# An antibody Fv against an SseB N-terminal domain protein

A glutamate at the end of a short, acidic helix stood out in this site, with residues of both antibody chains gathered around it. It belonged to the target, an SseB protein N-terminal domain-containing protein from Eubacteriales. All structures and binding effects described here were predicted by computation, and none was measured in an experiment.

Target sequence: MDEYKNFTEEMLKDGSTLCYLKHRFLSKKTREQLDWLLACLRDSVLIVPTLPVSGKPDFLESDDGVRFLPVFSQEKQLPPDYMEEFDLRRMGIEECVGLAKEYPDCSGLVLDGFTEAMIIEYDLTDAILRIPSRLHPKEEEKGDAEA

Starting Fv: VH: QVQLQQSDAELVKPGASVKISCKASGYNSTNYFVHWAKQKPEQGLEWIGYIIPEEGSTKYNEKFKGKATLTADKSSSTAYMQLNSLTSEDSAVYFCKRTLQNHWGQGTTLTVSS VL: DIQMTQSPASLSVSVGETVTITCRASENIDNKLAWYQQKQGKSPQLLVYAASDLVDGVPSRFSGSGSGTQYSLKINSLQSEDFGSYYCQHSYNYPRTFGGGTRLEIK

Folding the sequences together gives this model.
Amino acid sequence: MDEYKNFTEEMLKDGSTLCYLKHRFLSKKTREQLDWLLACLRDSVLIVPTLPVSGKPDFLESDDGVRFLPVFSQEKQLPPDYMEEFDLRRMGIEECVGLAKEYPDCSGLVLDGFTEAMIIEYDLTDAILRIPSRLHPKEEEKGDAEA
Amino acid sequence: QVQLQQSDAELVKPGASVKISCKASGYNSTNYFVHWAKQKPEQGLEWIGYIIPEEGSTKYNEKFKGKATLTADKSSSTAYMQLNSLTSEDSAVYFCKRTLQNHWGQGTTLTVSS
Amino acid sequence: DIQMTQSPASLSVSVGETVTITCRASENIDNKLAWYQQKQGKSPQLLVYAASDLVDGVPSRFSGSGSGTQYSLKINSLQSEDFGSYYCQHSYNYPRTFGGGTRLEIK
């Protein structure tokens, strides 16, 4: 990272920063904008619709039959039927990827799939997860080298 | 864009059964709800129940348990409602509605006449 | 079951007037309320969901409001295409129930 991305929990809590950075990246597709977006995604809380009976997540299927786990930056990104019919879970990106991988025919995530959609396949999710989380740091499993 | 096409109007005798279909065209999510509603001119709209075709799970308005049976065929994107033991009180327009697109079918008019 | 009491049952008004339709739930429905418009011989069309959110493409002269058990649909500066029937419906729990409807007629 050329620049420290200093997102606070307050900046990320309603998803507006994520939605803005997604728009910026999709408009220009520069490396700088991608780096900001991935850093934001690393610490963002995403909305995941799940079925009320089974708890199973929904999937969005392309014309080619490729399935993605729908995730949302904000409640206003969801169509009315998700708001009315599904249970909305809030999950970080690591949890979303874990959930998606429980389903062998799921090929990744789709962010805000009913508005300005962004496909996030597993090579990109791998890149996001390599970014150290600032708001949800992992315990120091490598011992005390940094203590 | 999803469009919902319902089966044609039916004229039937009391005591018979009918099966109304609701076929979706276009494409969206794999897990959606198909709701059914009944409308009589002077009594407005009543919710009958839903089916989630991916799971086969259903929920019914208690008023319609035993009257209505909801099924679906995922491969043809078609939901069905069977109405049993028909009486004149079942004469109405019946609608299906699919979630996520918030579209209603065009309605199926059922007339039960002795 | 949650009962939805909608008023008035009918209303005769002129183009350009402002109309308010009300819907009362028998218990708190936590803003899980939709408004539908139905024109003669057609299926219902969603105007408002979550009590106050307009569906894309619905004219801004429509507005929904309310909370708890009391909700309203307001139509400012009524247009000729607004005549028809209006229904509220809650989505708080099951069964879903509708209000009795409001028929909006030209005076």
């Amino acid at each position: 990272m050329d620049e420290y991305k200093n997102f606070t929990e307050e900046m990320l809590k309603d998803g507006s920063t994520l939605c803005y950075l997604k728009h910026r990246f999709l408009s220009k597709k520069t490396r700088e904008q991608l780096d900001w977006l991935l850093a934001c995604l690393r610490d963002s809380v995403l909305i995941v619709p799940t079925l009320p009976v089974s708890g199973k997540p929904d999937f969005l299927e392309s014309d080619d039959g490729v399935r993605f786990l729908p995730v949302f930056s904000q409640e206003k990104q969801l169509p009315p039927d998700y708001m009315e019919e599904f249970d909305l879970r809030r999950m970080g990106i690591e949890e979303c990827v874990g959930l998606a991988k429980e389903y062998p025919d799921c090929s990744g995530l789709v962010l805000d799939g009913f508005t300005e959609a962004m496909i996030i396949e597993y090579d990109l999710t791998d890149a996001i997860l390599r970014i150290p989380s600032r708001l949800h740091p992992k315990e120091e499993e490598k011992g005390d080298a940094e203590a | 864009q999803v469009q919902l096409q319902q089966s044609d109007a039916e004229l039937v005798k009391p005591g018979a059964s009918v099966k109304i279909s609701c076929k979706a065209s276009g494409y969206n999510s794999t897990n959606y709800f198909v709701h059914w509603a009944k409308q009589k001119p002077e009594q407005g709209l009543e919710w009958i129940g839903y089916i989630i075709p991916e799971e086969g799970s259903t929920k019914y308005n208690e008023k319609f348990k035993g009257k209505a049976t909801l099924t679906a065929d995922k491969s043809s994107s078609t939901a069905y409602m069977q109405l049993n033991s028909l009486t004149s009180e079942d004469s109405a327009v019946y609608f299906c509605k699919r979630t996520l697109q918030n579209h209603w079918g065009q309605g199926t008019t059922l007339t039960v006449s002795s | 079951d949650i009962q939805m009491t909608q008023s008035p049952a009918s209303l005769s008004v002129s183009v350009g007037e402002t109309v308010t339709i009300t819907c009362r739930a028998s218990e708190n429905i936590d803003n899980k309320l939709a408004w539908y418009q139905q024109k003669q011989g057609k299926s219902p069309q969603l105007l408002v969901y979550a009590a106050s959110d307009l569906v894309d493409g619905v004219p801004s002269r429509f507005s929904g409001s309310g909370s708890g058990t009391q909700y309203s649909l307001k139509i400012n500066s009524l247009q000729s295409e607004d005549f028809g029937s209006y229904y509220c419906q809650h989505s708080y729990n099951y069964p879903r129930t509708f209000g009795g409807g409001t028929r909006l007629e030209i005076k």

Numbering runs sequentially along each chain and follows no antibody scheme.

## CDR-L3 and CDR-H1

The first trial put arginine in place of light-chain Tyr94, which hydrogen-bonded to that glutamate, target Glu85. The result was a poorer predicted binder than the starting design. Arginine only grazed target Pro52 and Glu85, so a hydrogen bond had apparently been given up with no salt bridge in return.

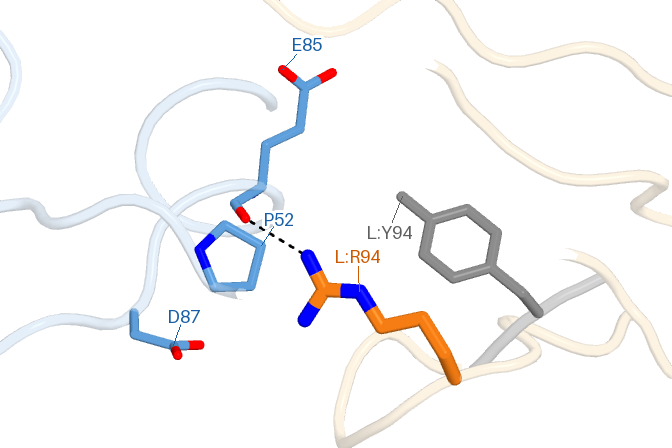
Arginine in place of light-chain Tyr94 near target Pro52 and Glu85, with the old side chain gray, the new one orange and target residues blue. Each close-up shows one of several predicted models, with close polar atoms joined by dashes; a bond that most other predictions lack is treated as absent in the text.

Next came glycine in place of heavy-chain Asn31, which lay against target Leu51 and Asp58 and hydrogen-bonded to Asp58 and the Pro57 backbone. This design was expected to be a stronger binder and became the running best. Only the bond from its own backbone to Asp58 remained. Glycine's flexibility may have let the loop settle more comfortably.

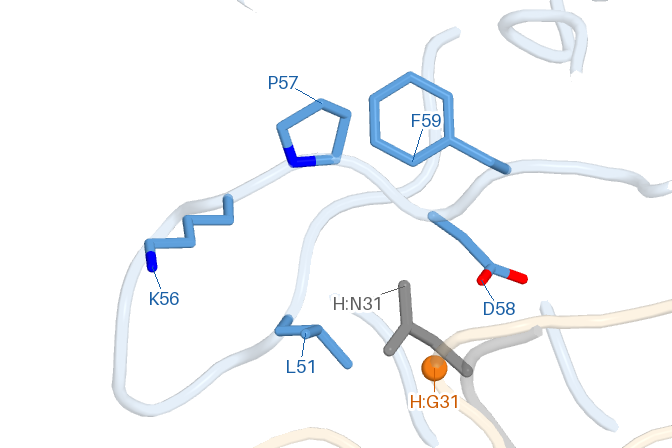
Glycine in place of heavy-chain Asn31, beside target Leu51, Pro57 and Asp58.

Arginine in place of light-chain Tyr94 was tried again on the Gly31 design, where the tyrosine had no steady target contact. Predicted binding was about unchanged, and the replacement was not kept. Arginine again only brushed target Glu85, but this time there was no hydrogen bond to lose, which may explain the difference.

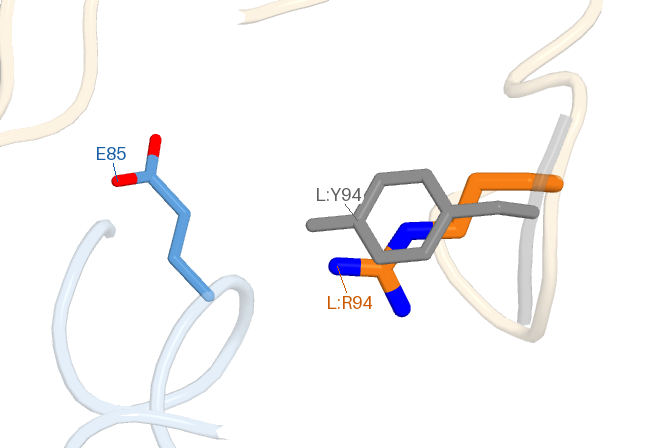
Arginine in place of light-chain Tyr94, near target Glu85.

## The heavy chain along the target's loops

Lysine in place of heavy-chain Glu54 altered a residue with no consistent target contact. The design was a far poorer predicted binder than the running best. No reliable pose emerged, leaving the cause uncertain, although a positive charge near target Arg67 could have been unfavorable.

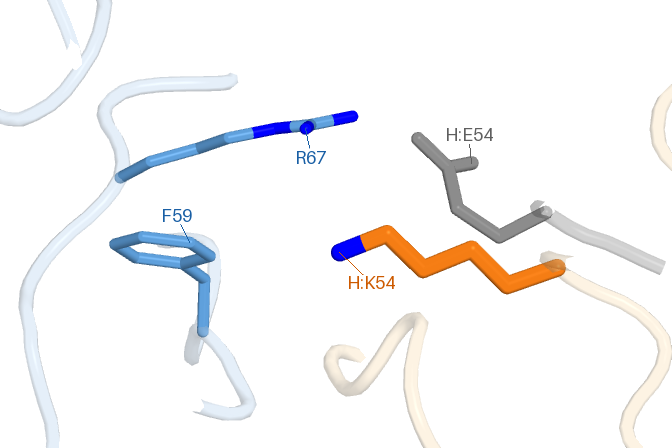
Lysine in place of heavy-chain Glu54, with target Phe59 and Arg67.

Leucine in place of heavy-chain Phe33 changed a side chain that rested on target Pro52, Glu85 and Phe86. A weaker binder was expected. Leucine kept the latter two contacts but lost Pro52, suggesting that the broad ring was needed to span loop and helix.

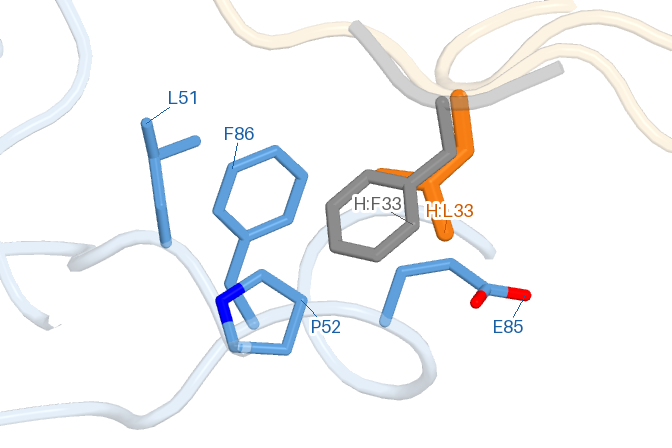
Leucine in place of heavy-chain Phe33, among target Pro52, Glu85 and Phe86.

Heavy-chain Glu55 leaned on target Leu51 and hydrogen-bonded to Ser54. With serine in its place, the design was expected to be a much weaker binder. Serine, probably too short, held neither contact, and heavy-chain Thr30 also lost a hydrogen bond to target Asp58.

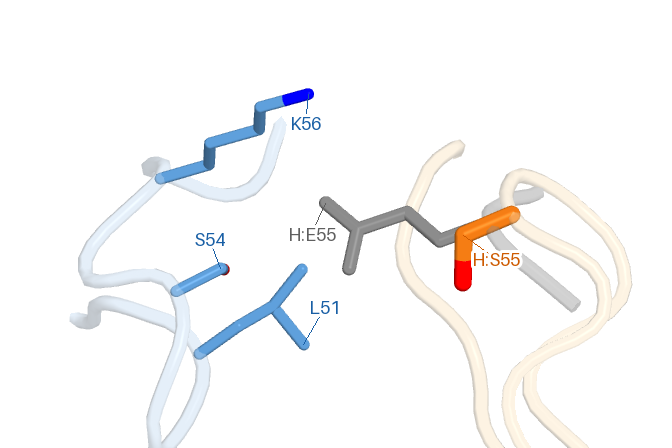
Serine in place of heavy-chain Glu55, near target Leu51 and Ser54.

## The acidic helix and CDR-H3

Tyrosine in place of light-chain Ser91 enlarged a residue that touched target Glu84. The design was an equally good predicted binder, more or less, and the running best stood. The ring simply kept the same partner. A salt bridge appeared between heavy-chain Glu54 and target Lys56, without evident benefit.

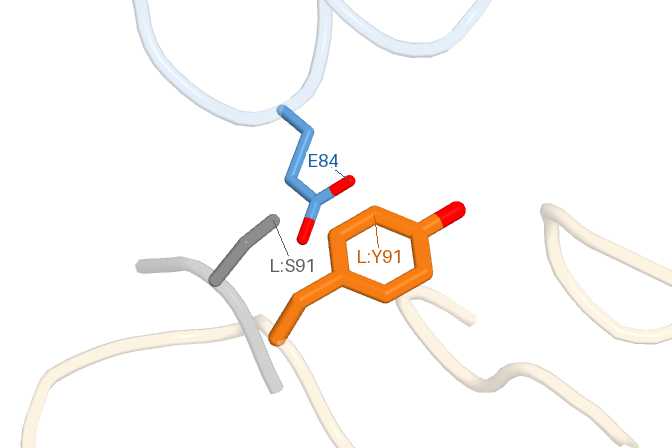
Tyrosine in place of light-chain Ser91, beside target Glu84.

The next trial put aspartate in place of heavy-chain Thr99, which contacted target Asp81, Glu85 and Phe86 and hydrogen-bonded to Glu85. It gave a poorer predicted binder. The new carboxylate sat close to Asp81, where repulsion was likely, and the salt bridge from heavy-chain Lys97 to Asp81 disappeared.

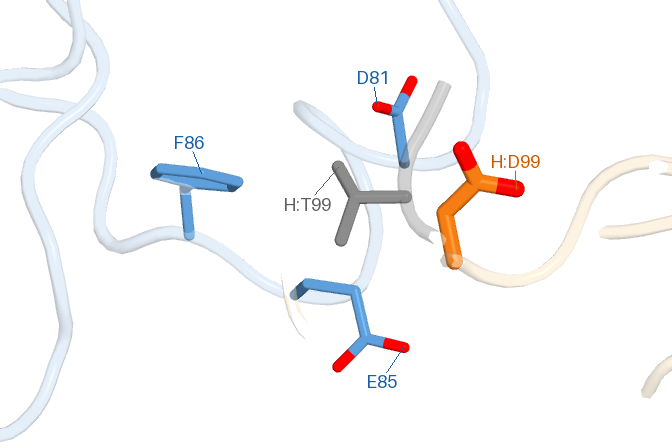
Aspartate in place of heavy-chain Thr99, with target Asp81, Glu85 and Phe86.

Isoleucine in place of the same Thr99 kept the branched shape but removed the hydroxyl. This design was expected to be a weaker binder. Isoleucine touched only target Asp81, and both the Glu85 hydrogen bond and the Lys97 salt bridge were gone. Like charge therefore seemed not to be the only problem here.

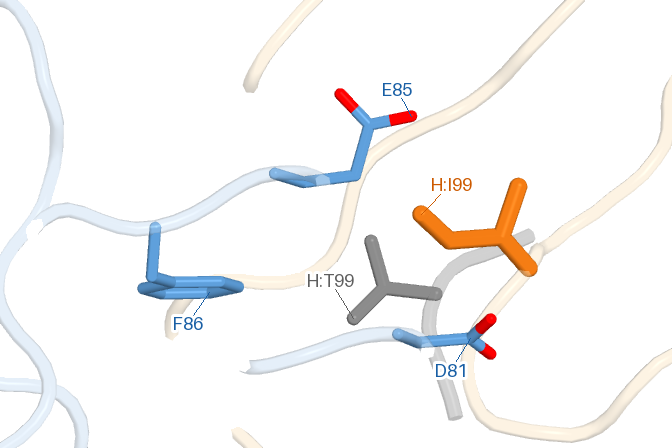
Isoleucine in place of heavy-chain Thr99, with target Asp81, Glu85 and Phe86.

Phenylalanine in place of heavy-chain Leu100 changed a residue nestled against target Pro79, Tyr82 and Phe114, its backbone bonded to Asp81. The design was a better predicted binder and became the running best. The ring preserved those interactions and added packing with Leu60 and Asp81, probably filling this largely hydrophobic patch more completely.

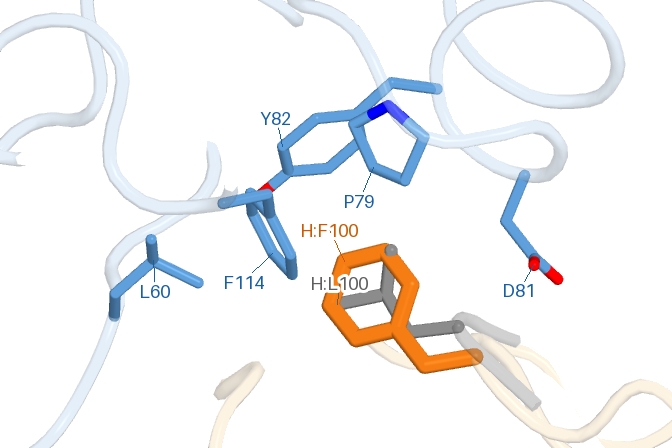
Phenylalanine in place of heavy-chain Leu100, among target Leu60, Pro79, Tyr82 and Phe114.

Glycine in place of light-chain Ala50 trimmed a residue that scarcely reached target Glu84. Predicted binding hardly moved, so alanine stayed. Glycine made the same faint contact, implying that the methyl group contributed little.

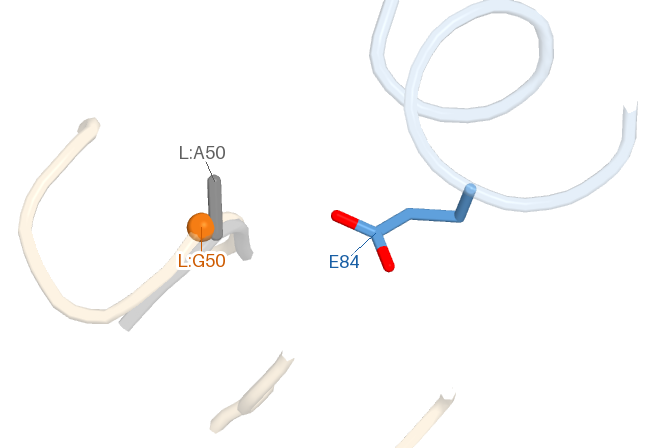
Glycine in place of light-chain Ala50, near target Glu84.

Leucine then went in place of heavy-chain Thr99, which in the running best lay against target Asp81. The outcome was a poorer predicted binder. Leucine still touched Asp81, but that residue lost its salt bridge to heavy-chain Lys97 and its hydrogen bond to the heavy-chain Phe100 backbone. The larger side chain may have disturbed this polar network.

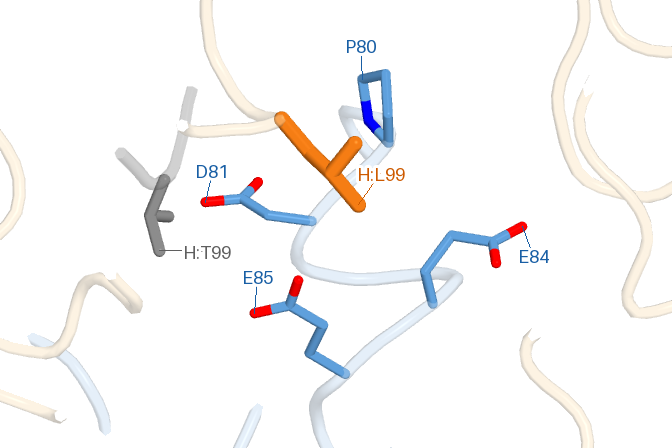
Leucine in place of heavy-chain Thr99 near target Asp81 and Glu85, with the old binder laid onto the new pose.

Serine in place of heavy-chain Gln101 shortened a residue that by then had no lasting target contact. This design was expected to be a stronger binder and took over as the running best. Serine made no steady contact either, so the contacts did not explain the gain.

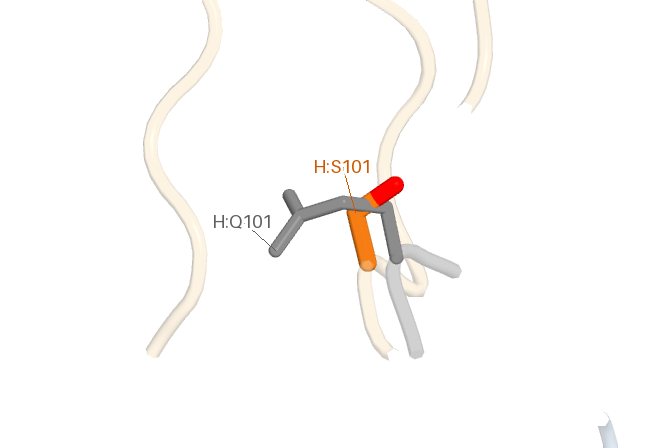
Serine in place of heavy-chain Gln101, with no target residue close enough to be drawn.

## From the target's Leu51 loop to the helix

Lysine in place of heavy-chain Ile52 brought a charge to a position that rested on target Leu51. A far weaker binder was expected. Lysine still touched Leu51, and light-chain Arg96 gained a salt bridge to target Glu85, but heavy-chain Phe33 lost target Pro52 and heavy-chain Thr99 lost its Glu85 hydrogen bond. The long, charged side chain probably unsettled a nonpolar cluster.

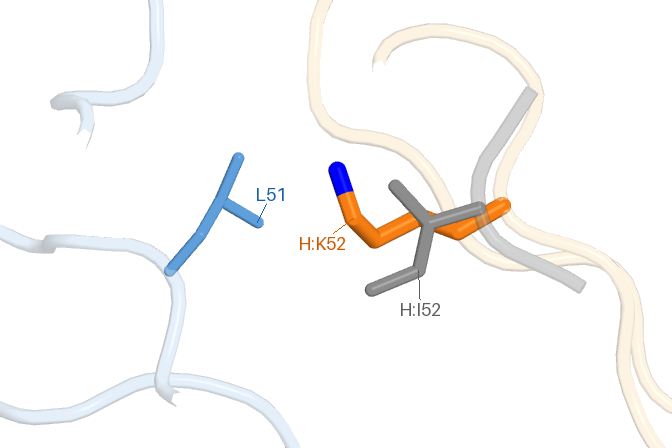
Lysine in place of heavy-chain Ile52, against target Leu51.

Valine in place of heavy-chain Phe33 removed the ring lying on target Pro52, Glu85 and Phe86. The design was a much poorer predicted binder. Valine only skimmed Glu85. Together with the leucine trial, this suggested that the penalty grew as the side chain shrank.

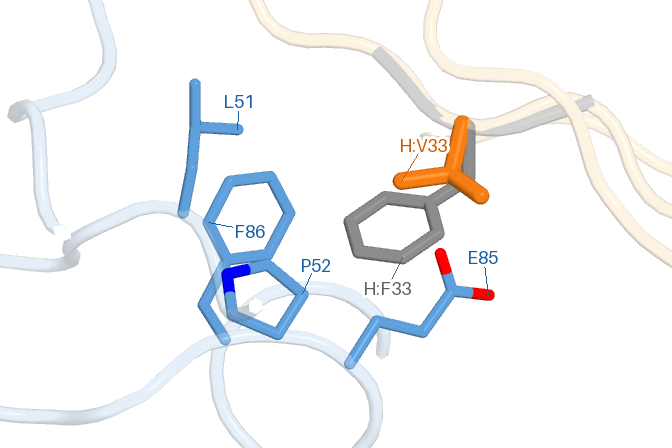
Valine in place of heavy-chain Phe33, with target Pro52, Glu85 and Phe86.

Histidine in place of heavy-chain Thr99 exchanged a residue that touched target Asp81 and hydrogen-bonded to Glu85. It was expected to be a far weaker binder. Histidine hydrogen-bonded to Asp81 instead, and the heavy-chain Lys97 salt bridge vanished. Every replacement here broke that bridge, suggesting that small, neutral threonine best left room for it.

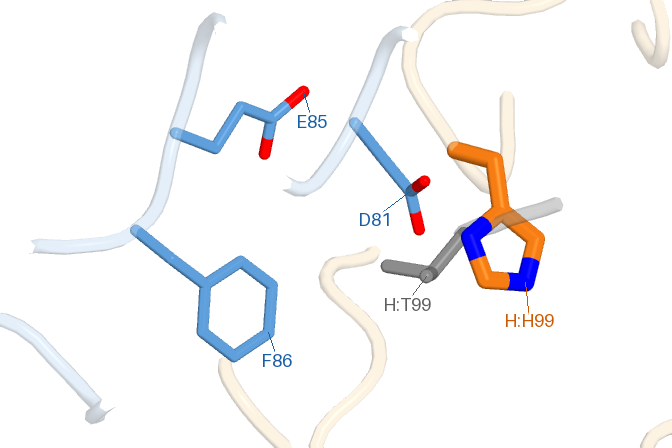
Histidine in place of heavy-chain Thr99, with target Asp81, Glu85 and Phe86.

## The interface as a whole

The best design carried three heavy-chain replacements: Gly31, Phe100 and Ser101. It was a far better predicted binder than the start, with a confidently modelled interface.

Final Fv: VH: QVQLQQSDAELVKPGASVKISCKASGYNSTGYFVHWAKQKPEQGLEWIGYIIPEEGSTKYNEKFKGKATLTADKSSSTAYMQLNSLTSEDSAVYFCKRTFSNHWGQGTTLTVSS VL: DIQMTQSPASLSVSVGETVTITCRASENIDNKLAWYQQKQGKSPQLLVYAASDLVDGVPSRFSGSGSGTQYSLKINSLQSEDFGSYYCQHSYNYPRTFGGGTRLEIK

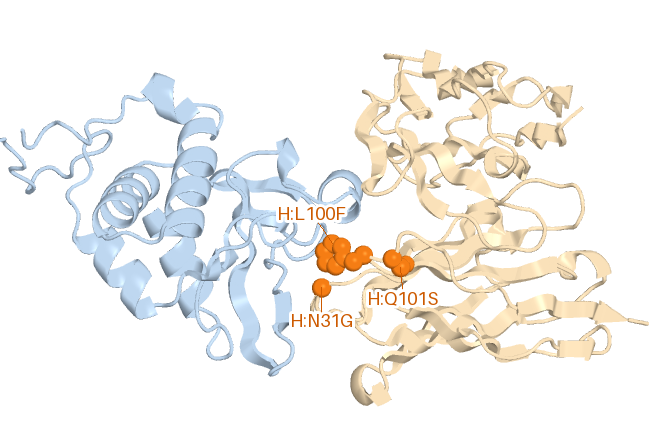
The whole final complex, with the target pale blue, the binder pale orange and side chains that differ from the start as orange spheres.

The predictions favored aromatic rings at heavy-chain 33, across target Pro52 and Phe86, and at heavy-chain 100, against target Leu60, Pro79, Tyr82 and Phe114. At the acidic helix, they favored heavy-chain Lys97 paired with target Asp81, and heavy-chain His35 and Thr99 hydrogen-bonded to target Glu85. Along the target's loops, they favored nonpolar heavy-chain Ile52 on Leu51, heavy-chain Glu55 reaching Ser54, and heavy-chain Thr30 bonded to Asp58 and Phe59. Small residues suited heavy-chain 31 and 101, while the light-chain replacements offered no predicted gain.

The changes to avoid, according to the predictions, were lysine at heavy-chain 52 or 54, smaller side chains at heavy-chain 33 or 55, and an acidic or bulkier residue at heavy-chain 99.